# Mutating a minibinder against a CRISPR-associated protein

The target is a CRISPR-associated protein from Methanosarcinaceae.

Target sequence: MKYWLAFIGSSPFAVINTIWAACREESYVPEHVKFLTNRELKEEWKDTIGNWVPTLLEKYGVIDPLYSTENIVETDFQMIHNKYRSLLSEIGENDEVAVDITPGRKYMSAISMEVGLEMGVDHVYYMHLSDNRYQNSPYPLIPKHRHALIDMKKEFYDNTSVGEDE

Starting binder sequence: SKRKEMKKLLKKDFKDFYKKYYGIDLSDELLSEMADDQLDYYKNEDGEPNDESYFNVREFESMMQ

The two are predicted to dock like this:
């Protein structure tokens, strides 16, 4: 089974666009999406993400995509770290896992990257947006040259494949 | 023209999206700039928009239905 783990920050497009790019550009189509969210996030953004993400995954061929959220206390860094690790440890060794470091505060991305790499996740995605006009646009309305999906694990930590491609 | 039709579609998609999800009425000037940016990227060799210049319209429309 393919999993996706990310925080939900103040920008719902940081969340959904990265998943969308992974589906389109990398053929990584998650079947189970888990989000960590604080209690202060606007309820309408929670509903938008909860409706859009399963719909997107169904359009990419997933039957009955699994979607869940976990509440965090934004200032309780130890709780956040422990919960992130716990969620990753529940995923079986034969399953695939992508972590997304695009959404959330800087410390959340740091936890995601550190714990994800330590626990051997398959992908660490980051969506770079080079034009702020599109910061609140859905992925299909952003021209390809204005964004880049980067798999941080593949680009910076799995250097063996780069040496073998010489 | 094909570009003119595609630009109209793109401007409508941007306009409708921002109104629905942010309650914001984007200016016609900004809508035109965003649409032109997309169309200027997806062109054939003679500089005319090709069928790929708005290859995601159908996916976006499907999501919005």
């Amino acid at each position: 089974m393919k999993y996706w783990l990310a925080f939900i920050g103040s920008s719902p497009f940081a969340v959904i666009n990265t998943i969308w790019a992974a589906c389109r550009e990398e053929s990584y189509v998650p079947e189970h999406v888990k989000f960590l969210t604080n209690r202060e996030l606007k309820e309408e953004w929670k509903d938008t993400i909860g409706n859009w993400v399963p719909t997107l995954l169904e359009k990419y061929g997933v039957i009955d995509p699994l979607y869940s959220t976990e509440n965090i206390v934004e200032t309780d860094f130890q709780m956040i770290h422990n919960k992130y690790r716990s969620l990753l440890s529940e995923i079986g060794e034969n399953d695939e896992v992508a972590v997304d470091i695009t959404p959330g505060r800087k410390y959340m991305s740091a936890i995601s990257m550190e714990v994800g790499l330590e626990m051997g996740v398959d992908h660490v995605y980051y969506m770079h947006l080079s034009d702020n006009r599109y910061q609140n646009s859905p992925y299909p309305l952003i021209p390809k040259h204005r964004h880049a999906l980067i798999d941080m694990k593949k680009e910076f930590y799995d250097n063996t494949s780069v040496g073998e491609d010489e | 023209s094909k570009r003119k039709e595609m630009k109209k579609l793109l401007k409508k998609d941007f306009k409708d999206f921002y109104k629905k999800y942010y309650g914001i009425d984007l200016s016609d000037e900004l809508l035109s700039e965003m649409a032109d940016d997309q169309l200027d990227y997806y062109k054939n060799e003679d500089g005319e928009p090709n069928d790929e210049s708005y290859f995601n319209v159908r996916e976006f429309e499907s999501m919005m239905q």

All structures and outcomes here come from computation rather than measurement.

## F14Y and D40N

The pair F14Y and D40N is likely an improvement. The starting binder has no reliable pose, but this variant docks with Y14, in helix 1, against target Y134 and L141 and hydrogen-bonded to the L141 backbone. N40, in helix 2, makes no lasting contact. That suggests tyrosine's hydroxyl helps, though neither mutation is tested alone. Both carry forward.

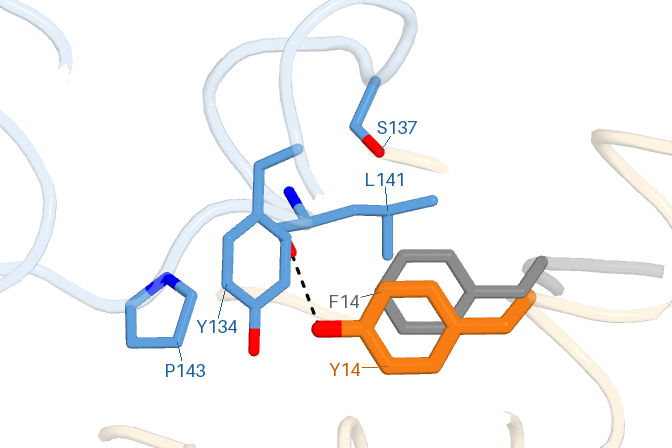
F14Y near target Y134 and L141, with the old side chain gray, the new one orange and target residues blue. In every panel, a dashed line is a polar contact in that particular model; some don't hold up in repeat predictions, and the text doesn't count them.

## Y22M and F60H

The binder bearing Y22M and F60H is predicted to stick to the target worse than the running best. Y22, in helix 1, rested on target F13 and N136, while F60, in helix 3, covered target P138, P140 and L141. The variant cannot be placed confidently. Histidine may be too polar for that greasy patch, but losing the tyrosine could matter as much. Neither mutation stays.

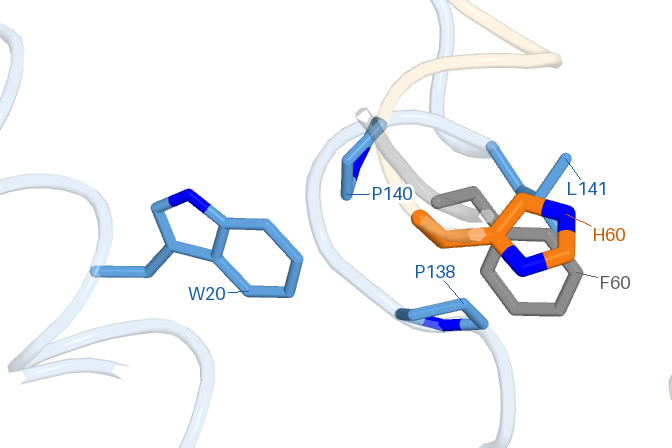
F60H beside target P138, P140 and L141.

## D37Y

The model says D37Y greatly weakens the interface. D37, in helix 2, formed salt bridges with target R133 and R146 and hydrogen bonds with target Y134 and H145. With tyrosine, no dependable pose emerges. Although the target's own acidic D131 is close by, this spot appears to favor a small, negative side chain, and D37 remains.

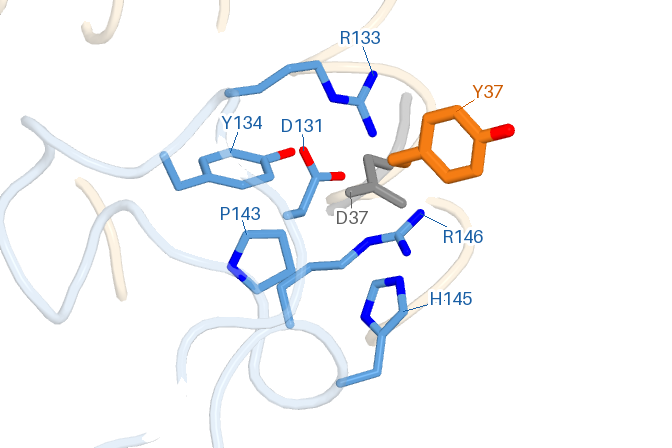
D37Y laid onto the earlier design's pose, among target D131, R133, Y134, H145 and R146.

## F17V and E59Q

Should the binder carry F17V and E59Q, its predicted affinity will fall sharply. F17, in helix 1, lay against target F13, P138 and L141. E59, in helix 3, paired with target R24 and hydrogen-bonded to target W20 and Y60. Valine offers less hydrophobic surface and glutamine has no charge, so either could explain why the pose becomes uncertain. Both are dropped.

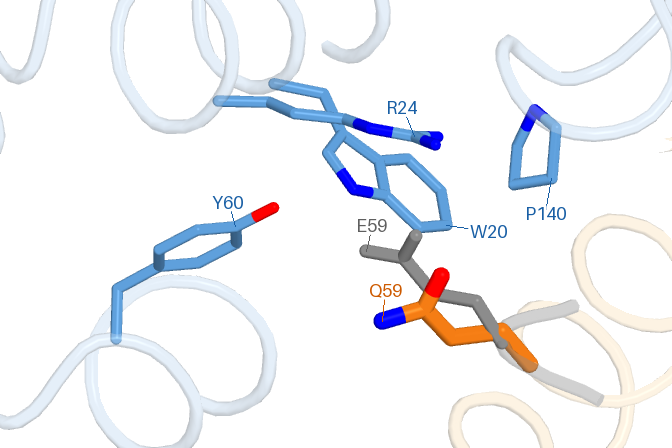
E59Q near target W20, R24 and Y60.

## M34I and D37V

The M34I and D37V variant is computed to bind far less tightly than the running best, and it has no convincing pose. M34, in helix 2, had leaned on target Y134. Valine, like tyrosine before it, cannot supply the salt bridges of binder D37. That may be explanation enough, leaving isoleucine's own effect unknown. Neither is kept.

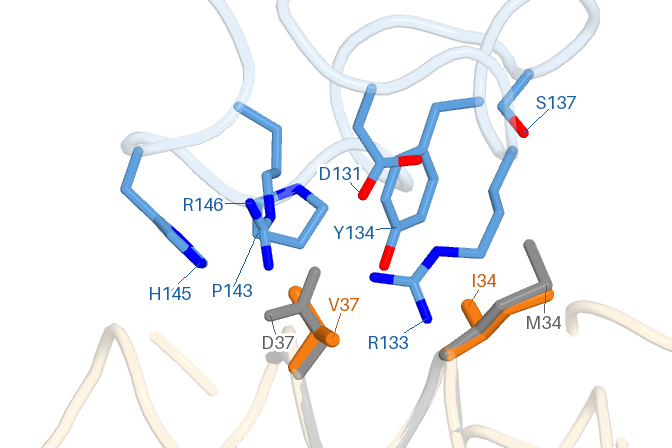
D37V and M34I laid onto the earlier design's pose, near target R133, Y134 and R146.

## M34F

M34F is likely a large improvement. Methionine touched only target Y134, whereas phenylalanine lies against target R133 as well, plausibly giving broader, firmer packing. Elsewhere, binder F17 reaches target W52 and binder Y41 meets target P143, while some contacts disappear, including the salt bridge from binder D37 to target R133. F34 joins the running best.

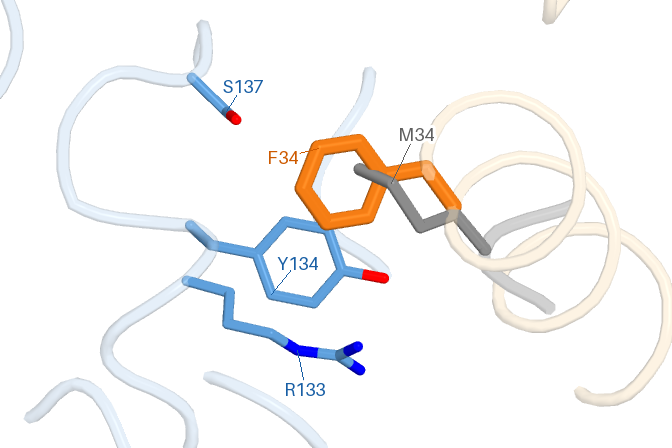
M34F beside target R133 and Y134.

## E59D

With E59D, the binder is expected to stick far worse than the running best. Aspartate keeps the charge but is a carbon shorter. It only grazes target W20, losing glutamate's hydrogen bonds to target W20 and Y60 and its salt bridge to target R24. Charge alone seems insufficient without the reach to deliver it, so E59 stays.

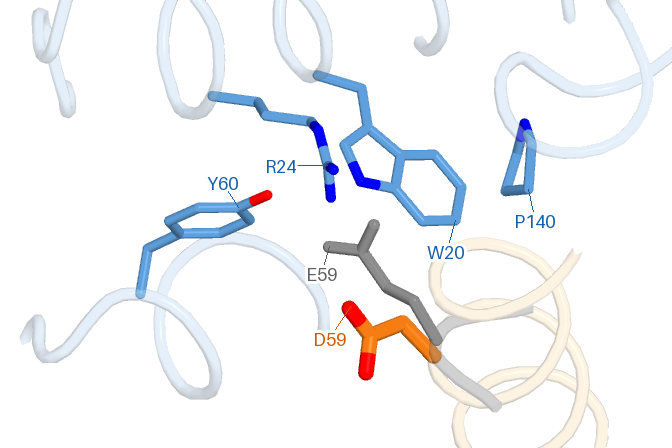
E59D facing target W20, R24 and Y60.

## F34L

The model says F34L leaves the interface about as strong as before. Leucine covers target R133 and Y134 just as phenylalanine did, and its backbone hydrogen-bonds to Y134. An aromatic ring therefore seems optional, provided the side chain packs against both residues. With no clear gain, the running best keeps F34.

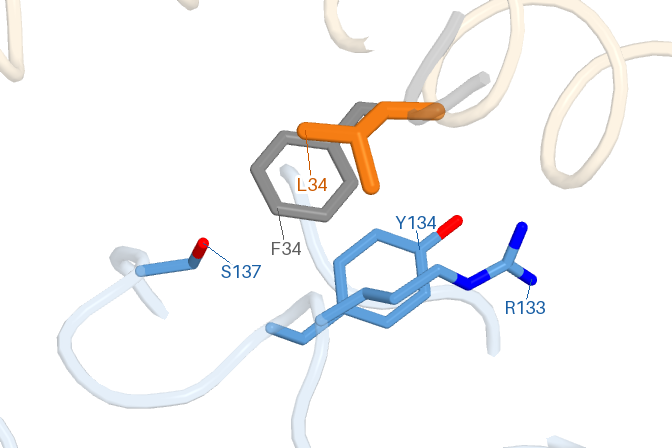
F34L against target R133 and Y134.

## Y21I and Q38M

Give the binder Y21I and Q38M, and its predicted affinity rises. In helix 1, Y21 touched target F13, T48 and W52, while I21 keeps only the packing on W52. In helix 2, Q38 hydrogen-bonded to the backbone of target P140, while M38 settles across target L141, I142 and P143. Matching methionine to this nonpolar loop is an appealing explanation, but the two effects cannot be separated. Both mutations enter the running best.

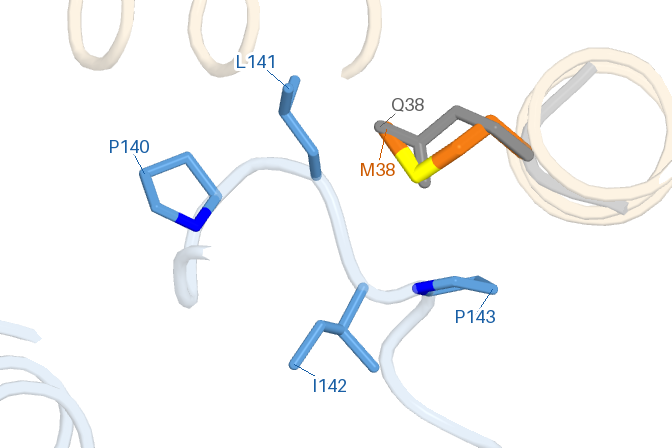
Q38M along target P140, L141, I142 and P143.

## E33K

The E33K variant is predicted to bind about as tightly as the running best. In helix 2, glutamate's salt bridge with target R133 gives way to two positive charges close together. The contacts do not explain why this costs so little, though flexible, water-exposed charge pairs often contribute weakly. E33 is retained.

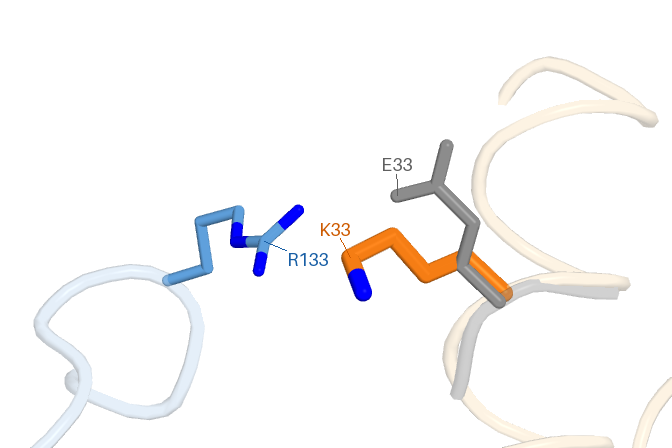
E33K next to target R133.

## E33I and F55I

Together, E33I and F55I are likely a wash. I33 gives up the salt bridge and merely brushes target R133. In helix 3, F55 rested on target R24, but I55 finds no consistent partner. Neither original contact looks essential, which agrees with the tolerance for lysine at binder position 33. The running best is unchanged.

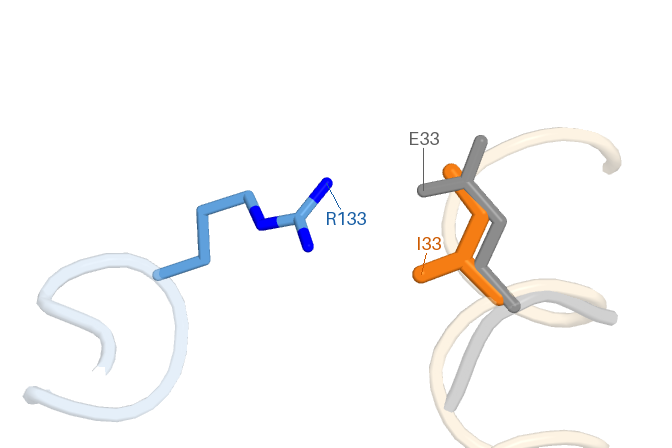
E33I next to target R133.

## F17L and Y18H

The binder bearing F17L and Y18H sticks worse than the running best in the prediction. L17 preserves phenylalanine's packing on target F13, W52 and P138. Its neighbor Y18 lay on target N136 and hydrogen-bonded to target S137, but H18 hardly reaches either. Binder I21 and Y22 also lose contact with target W52 and W45, respectively. Histidine is the more obvious suspect, though it is not tested alone. Both are set aside.

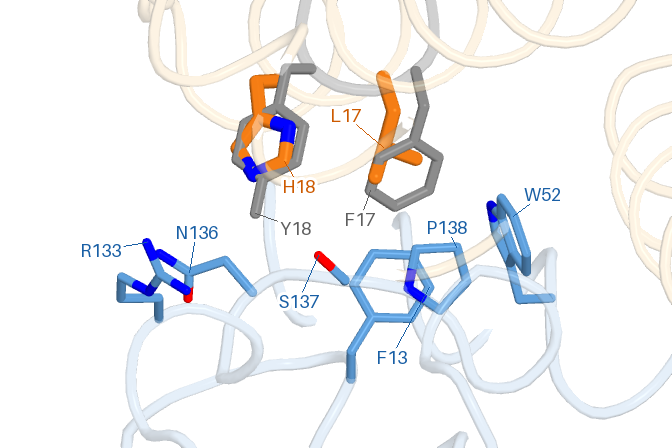
F17L and Y18H near target F13, W52, N136, S137 and P138.

## M64T

According to the model, M64T leaves the interface intact. Near the end of helix 3, threonine touches target W52 as methionine did, and the backbone of binder S62 gains a hydrogen bond to target K59. A long hydrophobic side chain appears unnecessary here, but the swap brings no clear benefit and M64 stays.

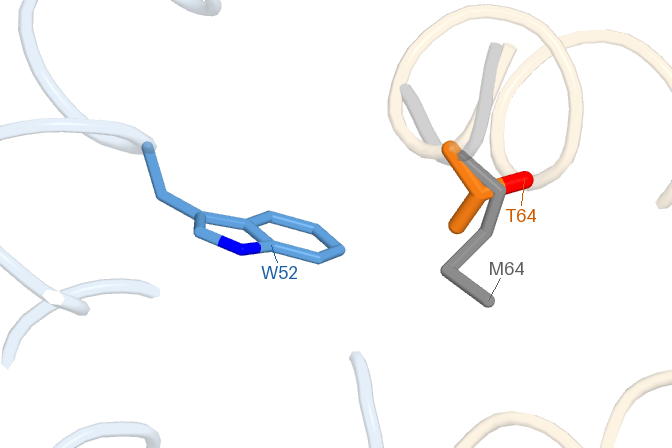
M64T beside target W52.

## F34Y

Should the binder carry F34Y, its computed affinity will hold steady. Tyrosine keeps the packing on target R133 and Y134 and adds a hydrogen bond to the R133 backbone. Binder D37 also regains its salt bridge with that arginine. Since phenylalanine, leucine and tyrosine fare alike, their shared packing probably matters more than these extras. F34 remains.

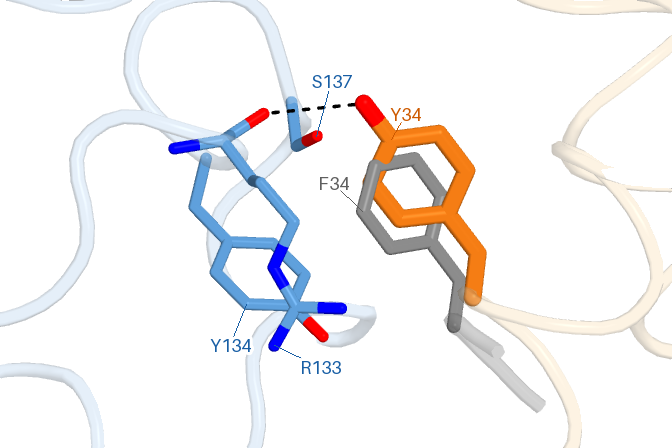
F34Y against target R133 and Y134.

## Y18L and Y42E

The Y18L and Y42E variant is modelled as binding far less tightly than the running best, with no trustworthy pose. Leucine cannot reproduce the hydrogen bond from binder Y18 to target S137. Y42, in a binder loop, sat on target P143 and hydrogen-bonded to the backbone of target K144, and glutamate lacks its flat packing surface. Either loss could be responsible, and both tyrosines stay.

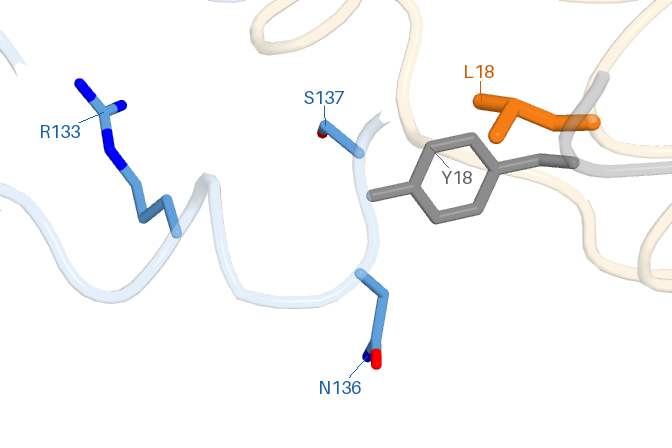
Y18L laid onto the earlier design's pose, near target N136 and S137.

## N56E

N56E is likely a wash. In helix 3, asparagine's hydrogen bond to target R24 becomes a salt bridge, and the packing on target P140 persists. Meanwhile, binder F55 loses touch with target R24 and binder E59 loses its hydrogen bond to target W20, so gains and losses may cancel. N56 is kept.

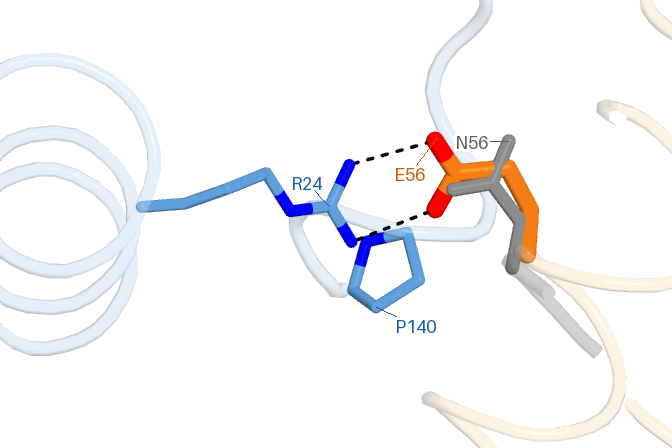
N56E near target R24 and P140.

## Y18S and E59V

Carrying Y18S and E59V, the binder is predicted to stick far worse than the running best, and its pose is unresolved. Serine has a hydroxyl but lacks the ring that binder Y18 laid on target N136. Valine cannot replace the polar bonds from binder E59 to target W20, R24 and Y60. The result fits earlier changes at both positions without apportioning blame, and neither mutation is kept.

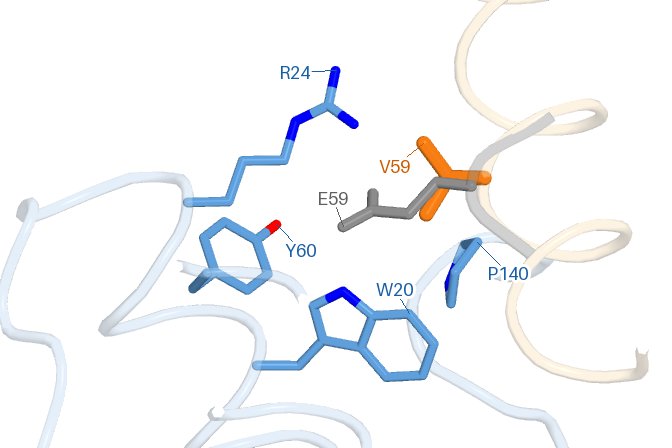
E59V facing target W20, R24 and Y60.

## What this target wants from a binder

The best design overall carries F14Y, Y21I, M34F, Q38M and D40N. It has a confidently modelled interface and is predicted to bind far better than the starting binder.

Final sequence: SKRKEMKKLLKKDYKDFYKKIYGIDLSDELLSEFADDMLNYYKNEDGEPNDESYFNVREFESMMQ

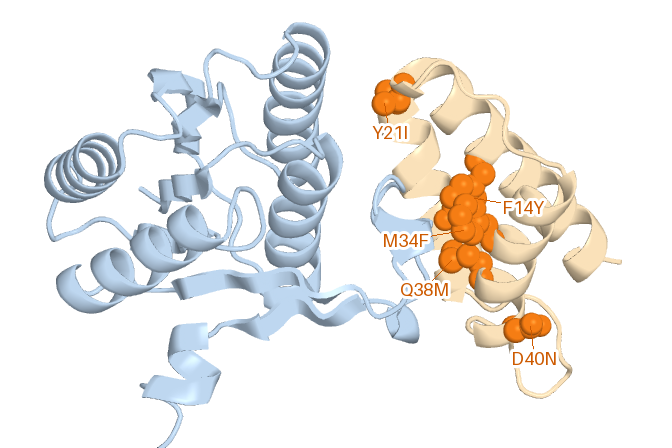
The whole final complex, with the target pale blue, the binder pale orange and side chains that differ from the start as orange spheres.

The predictions favor acidic side chains of the right size at two binder positions. Aspartate at 37 meets target R146 and Y134, and glutamate at 59 reaches target W20, R24 and Y60. At binder position 34, they favor a side chain covering both target R133 and Y134, with phenylalanine, leucine and tyrosine all serving.

Around these, the favored design presses nonpolar and aromatic groups against the target loop from N136 to P143. Binder Y14 and M38 arrived in improving pairs, while variants replacing F17, Y18, Y22, Y42 or F60 fared worse. All of this evidence comes from double mutations, so individual contributions remain uncertain.

Binder positions 33, 55, 56 and 64 look more forgiving. The predictions argue against removing the charge at 37, shortening or neutralizing E59, and stripping several aromatic contacts together. They also give little reason to add a hydrogen bond or salt bridge for its own sake, since those gained at 34 and 56 bring no clear improvement.